The target is an SRPBCC domain-containing protein from an unclassified Streptomyces, and the sequence used may be one domain of it. Its site spans several β-strands, a loop and a neighbouring helix rich in basic side chains.

Target sequence: MTTGLTRDAGWEIGVSRTLPLPPEAVWDFLVSPEGVELWLGKGVRLPAVTGATYERADGVTGEVRSCRPGDRIRVTYGPSTVQVTVSAARSGDGAVLRFHQERLADAEERERRRAHWKAVVAEVESALGVDRGRE

Starting design, a 67-residue minibinder: GLLDGVYDDDEIRQIKRRMAEHLRRSPRISRRRLDEYRWAFRQLIDFYKPEGAAELERLLRRAERRQ

A model of the two together, with the target as the first chain:
Amino acid sequence: MTTGLTRDAGWEIGVSRTLPLPPEAVWDFLVSPEGVELWLGKGVRLPAVTGATYERADGVTGEVRSCRPGDRIRVTYGPSTVQVTVSAARSGDGAVLRFHQERLADAEERERRRAHWKAVVAEVESALGVDRGRE
Amino acid sequence: GLLDGVYDDDEIRQIKRRMAEHLRRSPRISRRRLDEYRWAFRQLIDFYKPEGAAELERLLRRAERRQ
Repeated sequence: MTTGLTRDAGWEIGVSRTLPLPPEAVWDFLVSPEGVELWLGKGVRLPAVTGATYERADGVTGEVRSCRPGDRIRVTYGPSTVQVTVSAARSGDGAVLRFHQERLADAEERERRRAHWKAVVAEVESALGVDRGRE
Repeated sequence: GLLDGVYDDDEIRQIKRRMAEHLRRSPRISRRRLDEYRWAFRQLIDFYKPEGAAELERLLRRAERRQ
């Protein structure tokens, strides 16, 4: 099957948003201490280097599996995997931000993570001062 | 504009399906709409596994050649 994605990765979901900011600014925020707390949890500290580990207040742990600075970082999140990606928008003066999570256990968790990542995007927009109100 | 908000992967798949159907059904599509579709396609394939991407790109190329 050409879409072995769901079988090999388990359940998965991605959430994407184009921001009117340079990709570098979005990336620098996401890997800053404030940014990391938004997408991994309050109190979490994580250097964006392969092999670095973190632990959430609820006990979930993870590790940076790969990082291409300015582009993407992939971390484990308990039994699942999270990838954060930033790329240049076609116009060259905006950025496409994407959160993706795979190896989720079931459809219920997928729905919880869908809602979570949409909320994280809204928080990132607010922190970066580009919040236009959610529709 | 297309992809102007926050989109999850299910919504993105629906957008891709609608673009492909429009391109298949309509041999005459405005240059502005084709530019939107090409832009959306490039953004989507950079971040998303390209299920159906080859077919959508073929449809885009065909419609662009008619310009």

All structures and changes in binding described here are computed, not measured.

At the start, the backbones of binder Tyr7 and Asp9 hydrogen-bond to target strand residues Ser16 and Gly14. Binder Asp8, Asp10 and Glu11 form salt bridges with Arg110, Arg114 and Lys118 of the target helix. From the binder's helix 2, Trp39 and Phe47 rest against target Arg90 and Arg98, respectively.

Following V6T, Y7K and I45R, the complex is predicted to be more stable, and this mutant becomes the current lead. In the binder's N-terminal loop, Thr6 keeps valine's contact with target Val121 but not Arg17, and Lys7 retains the backbone bond to target Ser16. Arg45 brings a like charge near target Arg90, and binder Asp4 loses its bond to target Arg17. These contacts do not explain the gain.

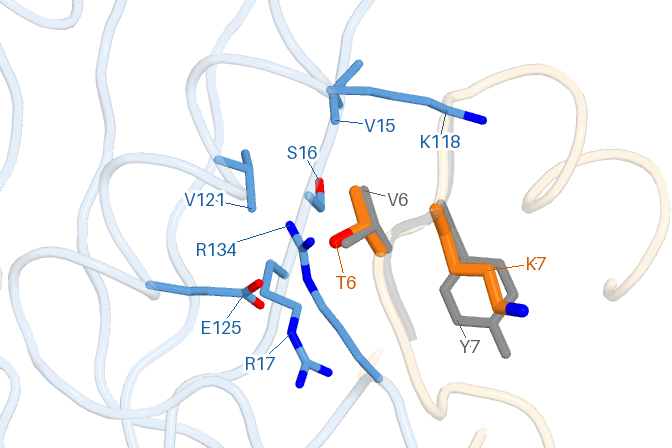
V6T and Y7K near target Ser16, Arg17 and Val121, with old side chains gray, new ones orange and target residues blue. These views use one predicted model apiece and draw its polar contacts as dashes; a bond that most other predictions lack is treated as absent in the text.

As far as predicted binding goes, D8F, W39L and D46G together are highly detrimental, leaving no reliable pose. In the current lead, Asp8 pairs with target Arg114 and Lys118, and Asp46 with target Arg90, while Trp39 only grazes target Ser91. Removing both carboxylates from a basic surface is the likely cost.

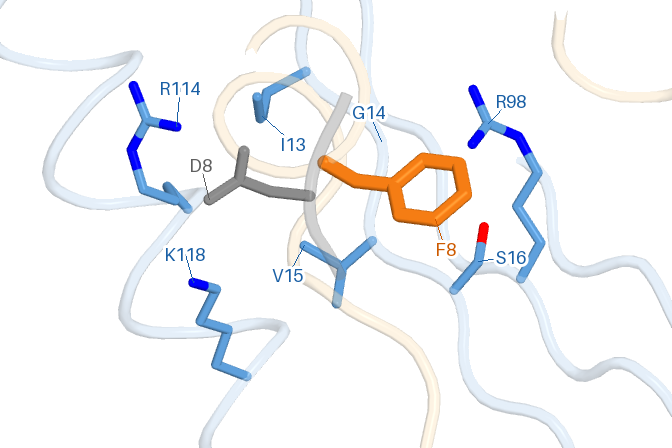
D8F, overlaid on the lead's pose, near target Arg114 and Lys118.

The combination D10Y, D46G and K49R seems to hurt modelled binding severely, and the binder cannot be placed with confidence. Tyrosine cannot reproduce Asp10's salt bridges to target Arg110 and Arg114, and Asp46 is again removed. K49R preserves the charge that pairs with target Glu12, making it the weaker suspect.

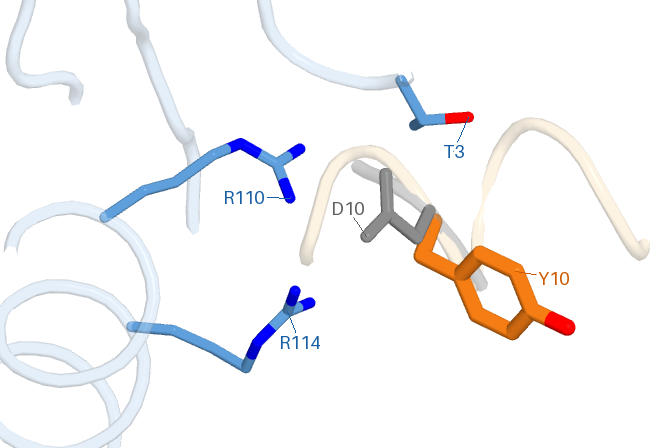
D10Y, overlaid on the lead's pose, near target Arg110 and Arg114.

Under K7R and F47N, predicted affinity holds roughly steady, and the current lead is kept. Arg7 maintains the backbone bond to target Ser16, which needs no particular side chain. Asn47 lies against target Val96, as phenylalanine does, and also reaches Ala89, so the ring appears dispensable in this pose.

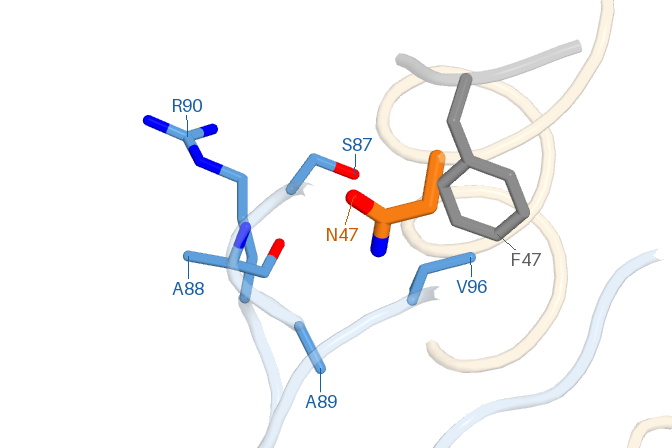
F47N near target Ala89 and Val96.

Following D8S, R13E and Y48Q, the modelled complex is far less stable and has no dependable pose. R13E could relieve repulsion from target Arg110, but serine lacks Asp8's charge, and the Tyr48 ring that lies on and hydrogen-bonds to target Ser16 is gone. Either loss might outweigh that relief.

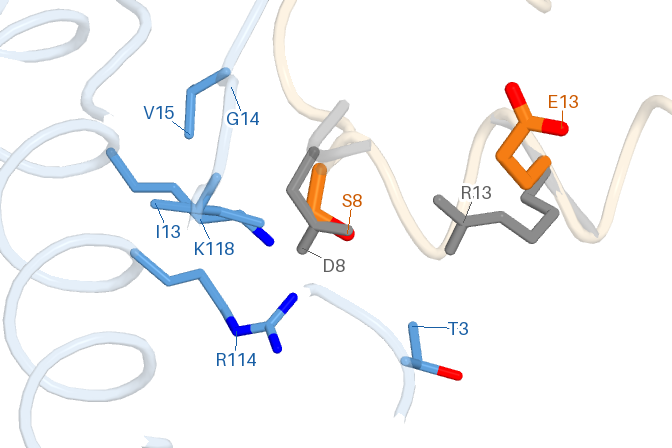
D8S and R13E, overlaid on the lead's pose, near target Arg114 and Lys118.

The pair D10N and R13N is strongly detrimental to predicted binding, with no credible pose. Asn10 has nearly aspartate's shape but no charge for target Arg110 and Arg114. Because Arg13 offers the target only a nearby like charge, position 10 is the likelier cause, although Arg13 may also support the binder's helix 1.

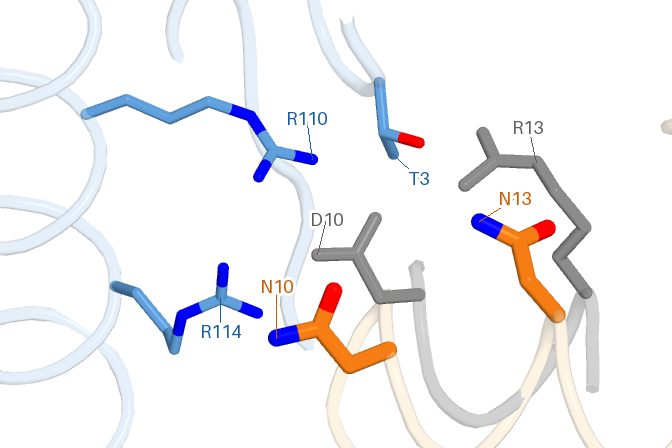
D10N and R13N, overlaid on the lead's pose, near target Arg110 and Arg114.

Together, T6N, W39N and Q43E appear to hurt computed binding badly, and the pose becomes uncertain. Asn6 replaces a branched side chain resting on target Val121 with a more polar one. Trp39 and Gln43 make only glancing contacts around target Ser91, and such modest interactions do not readily explain so large a drop.

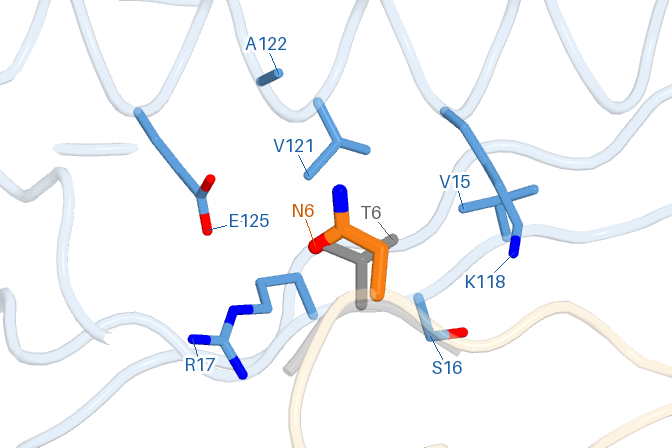
T6N near target Lys118, Val121 and Glu125.

Under D9E and Q43G, expected affinity falls sharply and no trustworthy pose remains. Asp9, in helix 1, hydrogen-bonds to target Gly14 and pairs with Arg98. Glutamate keeps the charge, but its longer reach may fit poorly against the strand, while glycine may loosen helix 2.

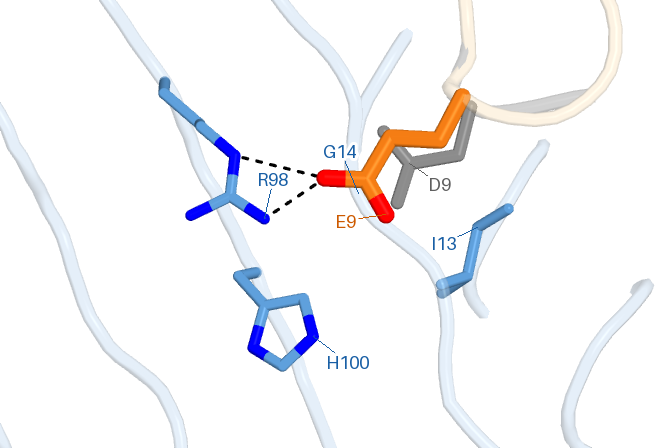
D9E near target Gly14, Arg98 and His100.

Following E11P and D46Q, the complex is predicted to be much less stable, with no well-defined placement. The mutations remove the charges that pair Glu11 with target Lys118 and Asp46 with target Arg90. Proline may also distort helix 1.

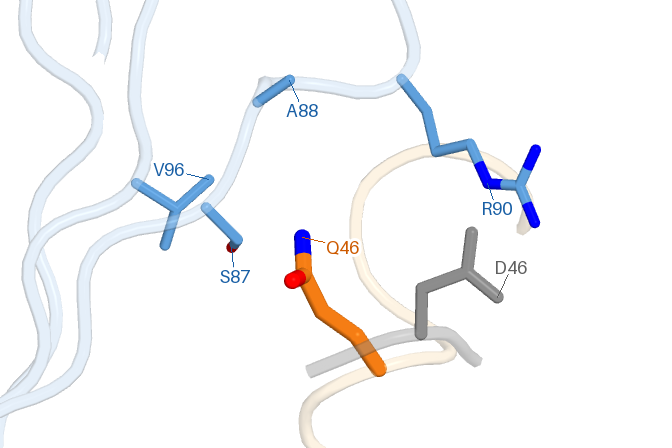
D46Q, overlaid on the lead's pose, near target Arg90 and Val96.

For predicted binding, I29V, R33I and W39Y are beneficial, and this mutant becomes the current lead. None of the new side chains, in helix 2 and the loop before it, touches the target steadily. The pose shifts, however, and binder Asp46 gains contact with target Ala89 and hydrogen bonds to the backbone of Arg90 and Ser91. The benefit is probably indirect and cannot be assigned to one mutation.

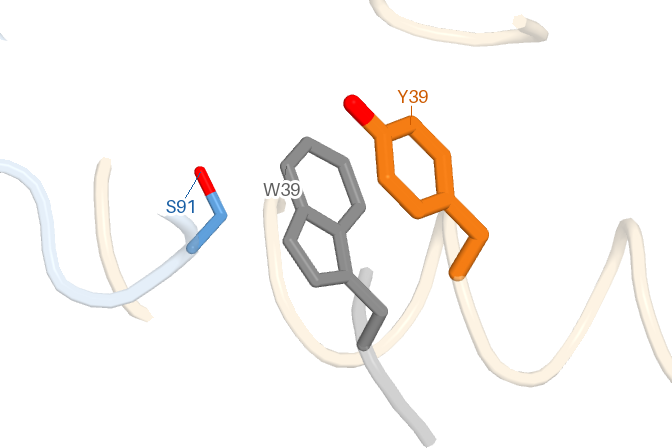
W39Y near target Ser91.

The set G5Q, K7H and D10E seems to hurt modelled binding greatly, giving no reliable pose. Gln5 adds bulk where glycine skims target Ser16 and Arg17, while His7 could in principle keep the backbone bond. Glu10 remains acidic, so if it is responsible, target Arg110 and Arg114 may need aspartate's shorter reach.

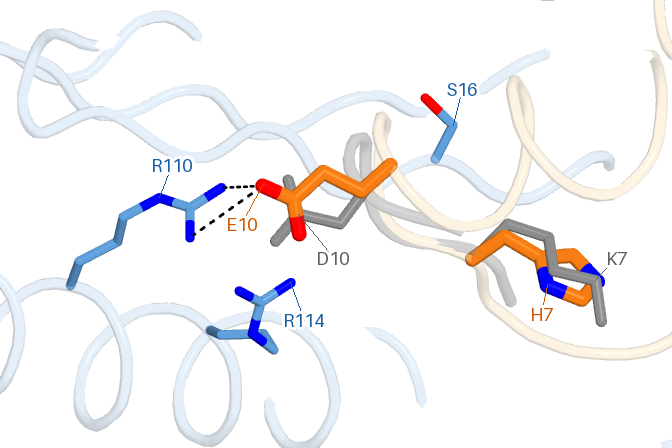
K7H and D10E near target Ser16, Arg110 and Arg114.

Under K7H, D8T and Q43V, predicted affinity drops steeply and the binder has no settled position. Threonine cannot replace Asp8's salt bridges to target Arg114 and Lys118, whereas Gln43 has only a marginal contact with target Ser91 to lose. His7 again appears alongside a change to an aspartate, so its own effect is unresolved.

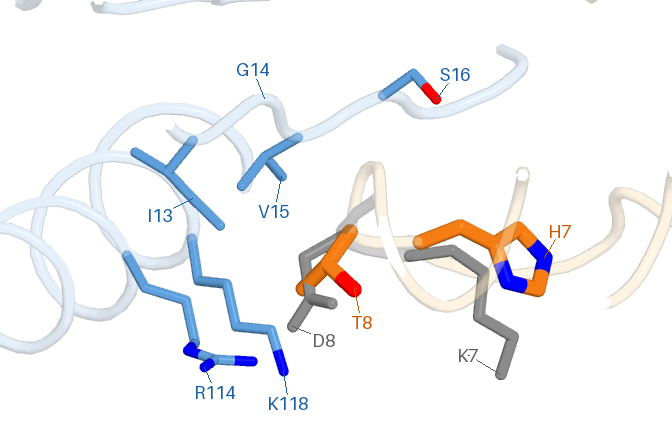
D8T and K7H near target Ser16, Arg114 and Lys118.

Following D9Q and D10K, the computed complex is far less stable and lacks a convincing pose. Gln9 has no charge to pair with target Arg98, and Lys10 places a positive charge where aspartate engages target Arg110 and Arg114. The charge reversal is the more obvious liability.

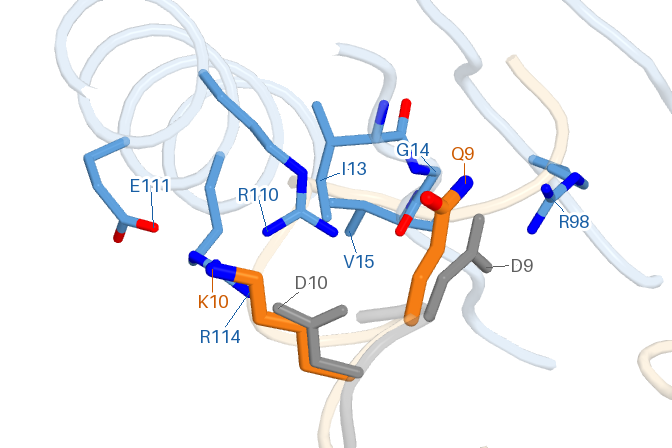
D9Q and D10K, overlaid on the lead's pose, near target Arg98, Arg110 and Arg114.

In terms of predicted binding, K7P, D8E and R45S are very detrimental, with no dependable pose. Proline lacks the backbone NH used in strand pairing and may disrupt the link to target Ser16, while Glu8 lengthens the side chain facing target Arg114 and Lys118. Removing Arg45's like charge near target Arg90 evidently does not compensate.

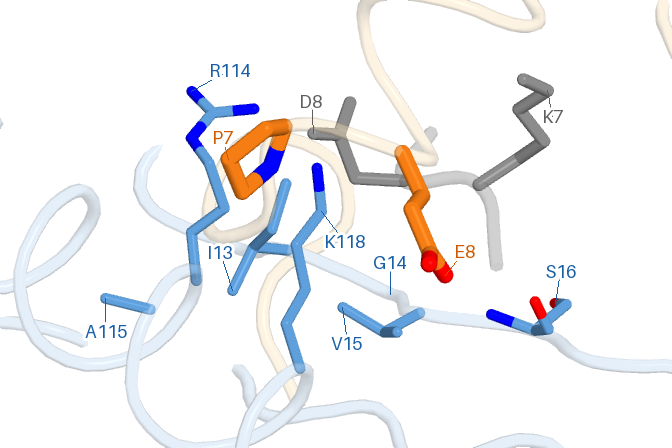
D8E and K7P, overlaid on the lead's pose, near target Ser16, Arg114 and Lys118.

The mutations D8Y, E11R and F47Y seem to damage modelled binding heavily, leaving the pose unresolved. Target Lys118 loses both of its acidic partners and may be repelled by Arg11. Tyr47 adds a hydroxyl to a ring that lies on target Ser16, Arg17 and Val96, probably a smaller disturbance.

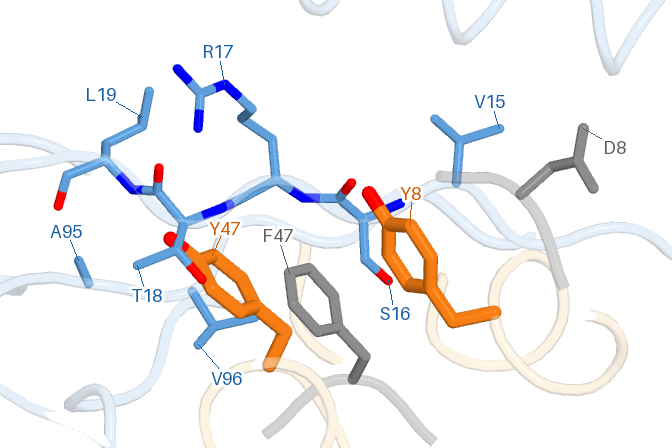
F47Y and D8Y, overlaid on the lead's pose, with target Ser16, Arg17 and Val96.

Under D9S and D46F, expected affinity goes down markedly, and no credible pose emerges. Serine gives up Asp9's pairing with target Arg98 and offers little packing in return. Phenylalanine cannot make Asp46's hydrogen bonds to target Arg90 and Ser91 and may crowd that loop.

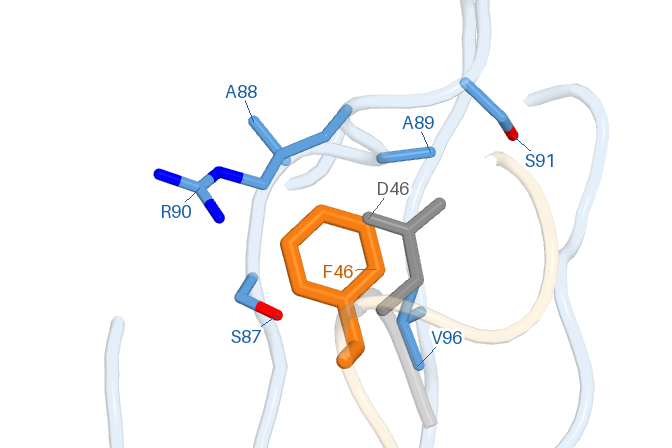
D46F, overlaid on the lead's pose, near target Ala89, Arg90 and Ser91.

Following D9I and Y48F, the complex is predicted to be more stable, and this mutant becomes the current lead. Ile9 forgoes the salt bridge to target Arg98 but keeps the backbone bond to Gly14 and packs along target Glu12, Ile13 and Gly14. By now, neither ring at position 48 touches the target steadily, so nonpolar packing at position 9 is the likelier benefit, though it is not tested alone. As the pose shifts, binder Leu3 bonds to target Thr18, Arg13 pairs with target Glu12, and Tyr39 meets target Ala89. Binder Thr6 leaves target Val121, Glu11 loses its salt bridge, and Asp8 packs less against target Arg114.

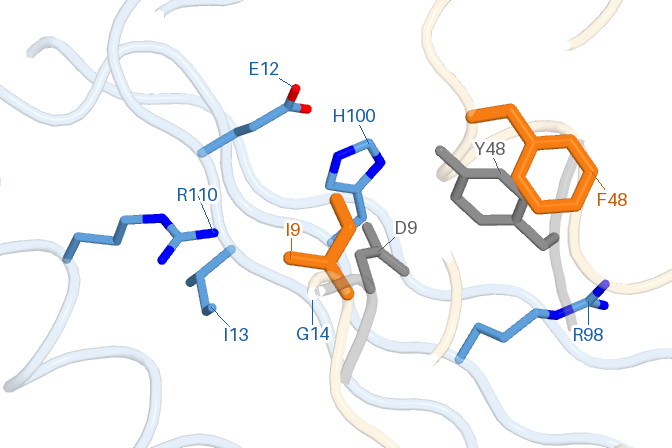
D9I and Y48F with target Glu12, Ile13, Gly14 and Arg98.

This mutant is the best design overall, with a confidently modelled interface and far better predicted binding than the start. It carries V6T, Y7K, D9I, I29V, R33I, W39Y, I45R and Y48F.

Final sequence: GLLDGTKDIDEIRQIKRRMAEHLRRSPRVSRRILDEYRYAFRQLRDFFKPEGAAELERLLRRAERRQ

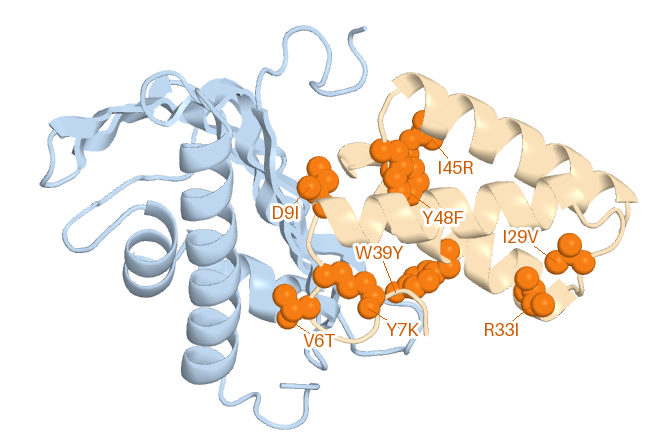
The final complex, with the target pale blue, the binder pale orange and side chains that differ from the start as orange spheres.

The predictions favor a binder that follows the target's strand with its backbone, bonding from positions 3, 7 and 9 to target Thr18, Ser16 and Gly14. Position 7 accommodates lysine or arginine, and position 9 appears to suit isoleucine, whose packing can replace a salt bridge. Aspartates at binder positions 8 and 10 are favored opposite target Arg110, Arg114 and Lys118, with binder Arg13 pairing with target Glu12.

On helix 2, the favored arrangement has Tyr39 against target Ala89 and Arg90, Gln43 hydrogen-bonding to target Ser87, Ala88 and Arg98, and Phe47 covering target Gly14, Val15, Arg98 and His100. The predictions argue against replacing Asp8 or Asp10, even with glutamate, against positive charge at binder positions 10 and 11, and against proline at 7 or 11. They also favor keeping Asp46, although it is not among the final contacts. Because every mutant combines mutations, each of these preferences is an inference.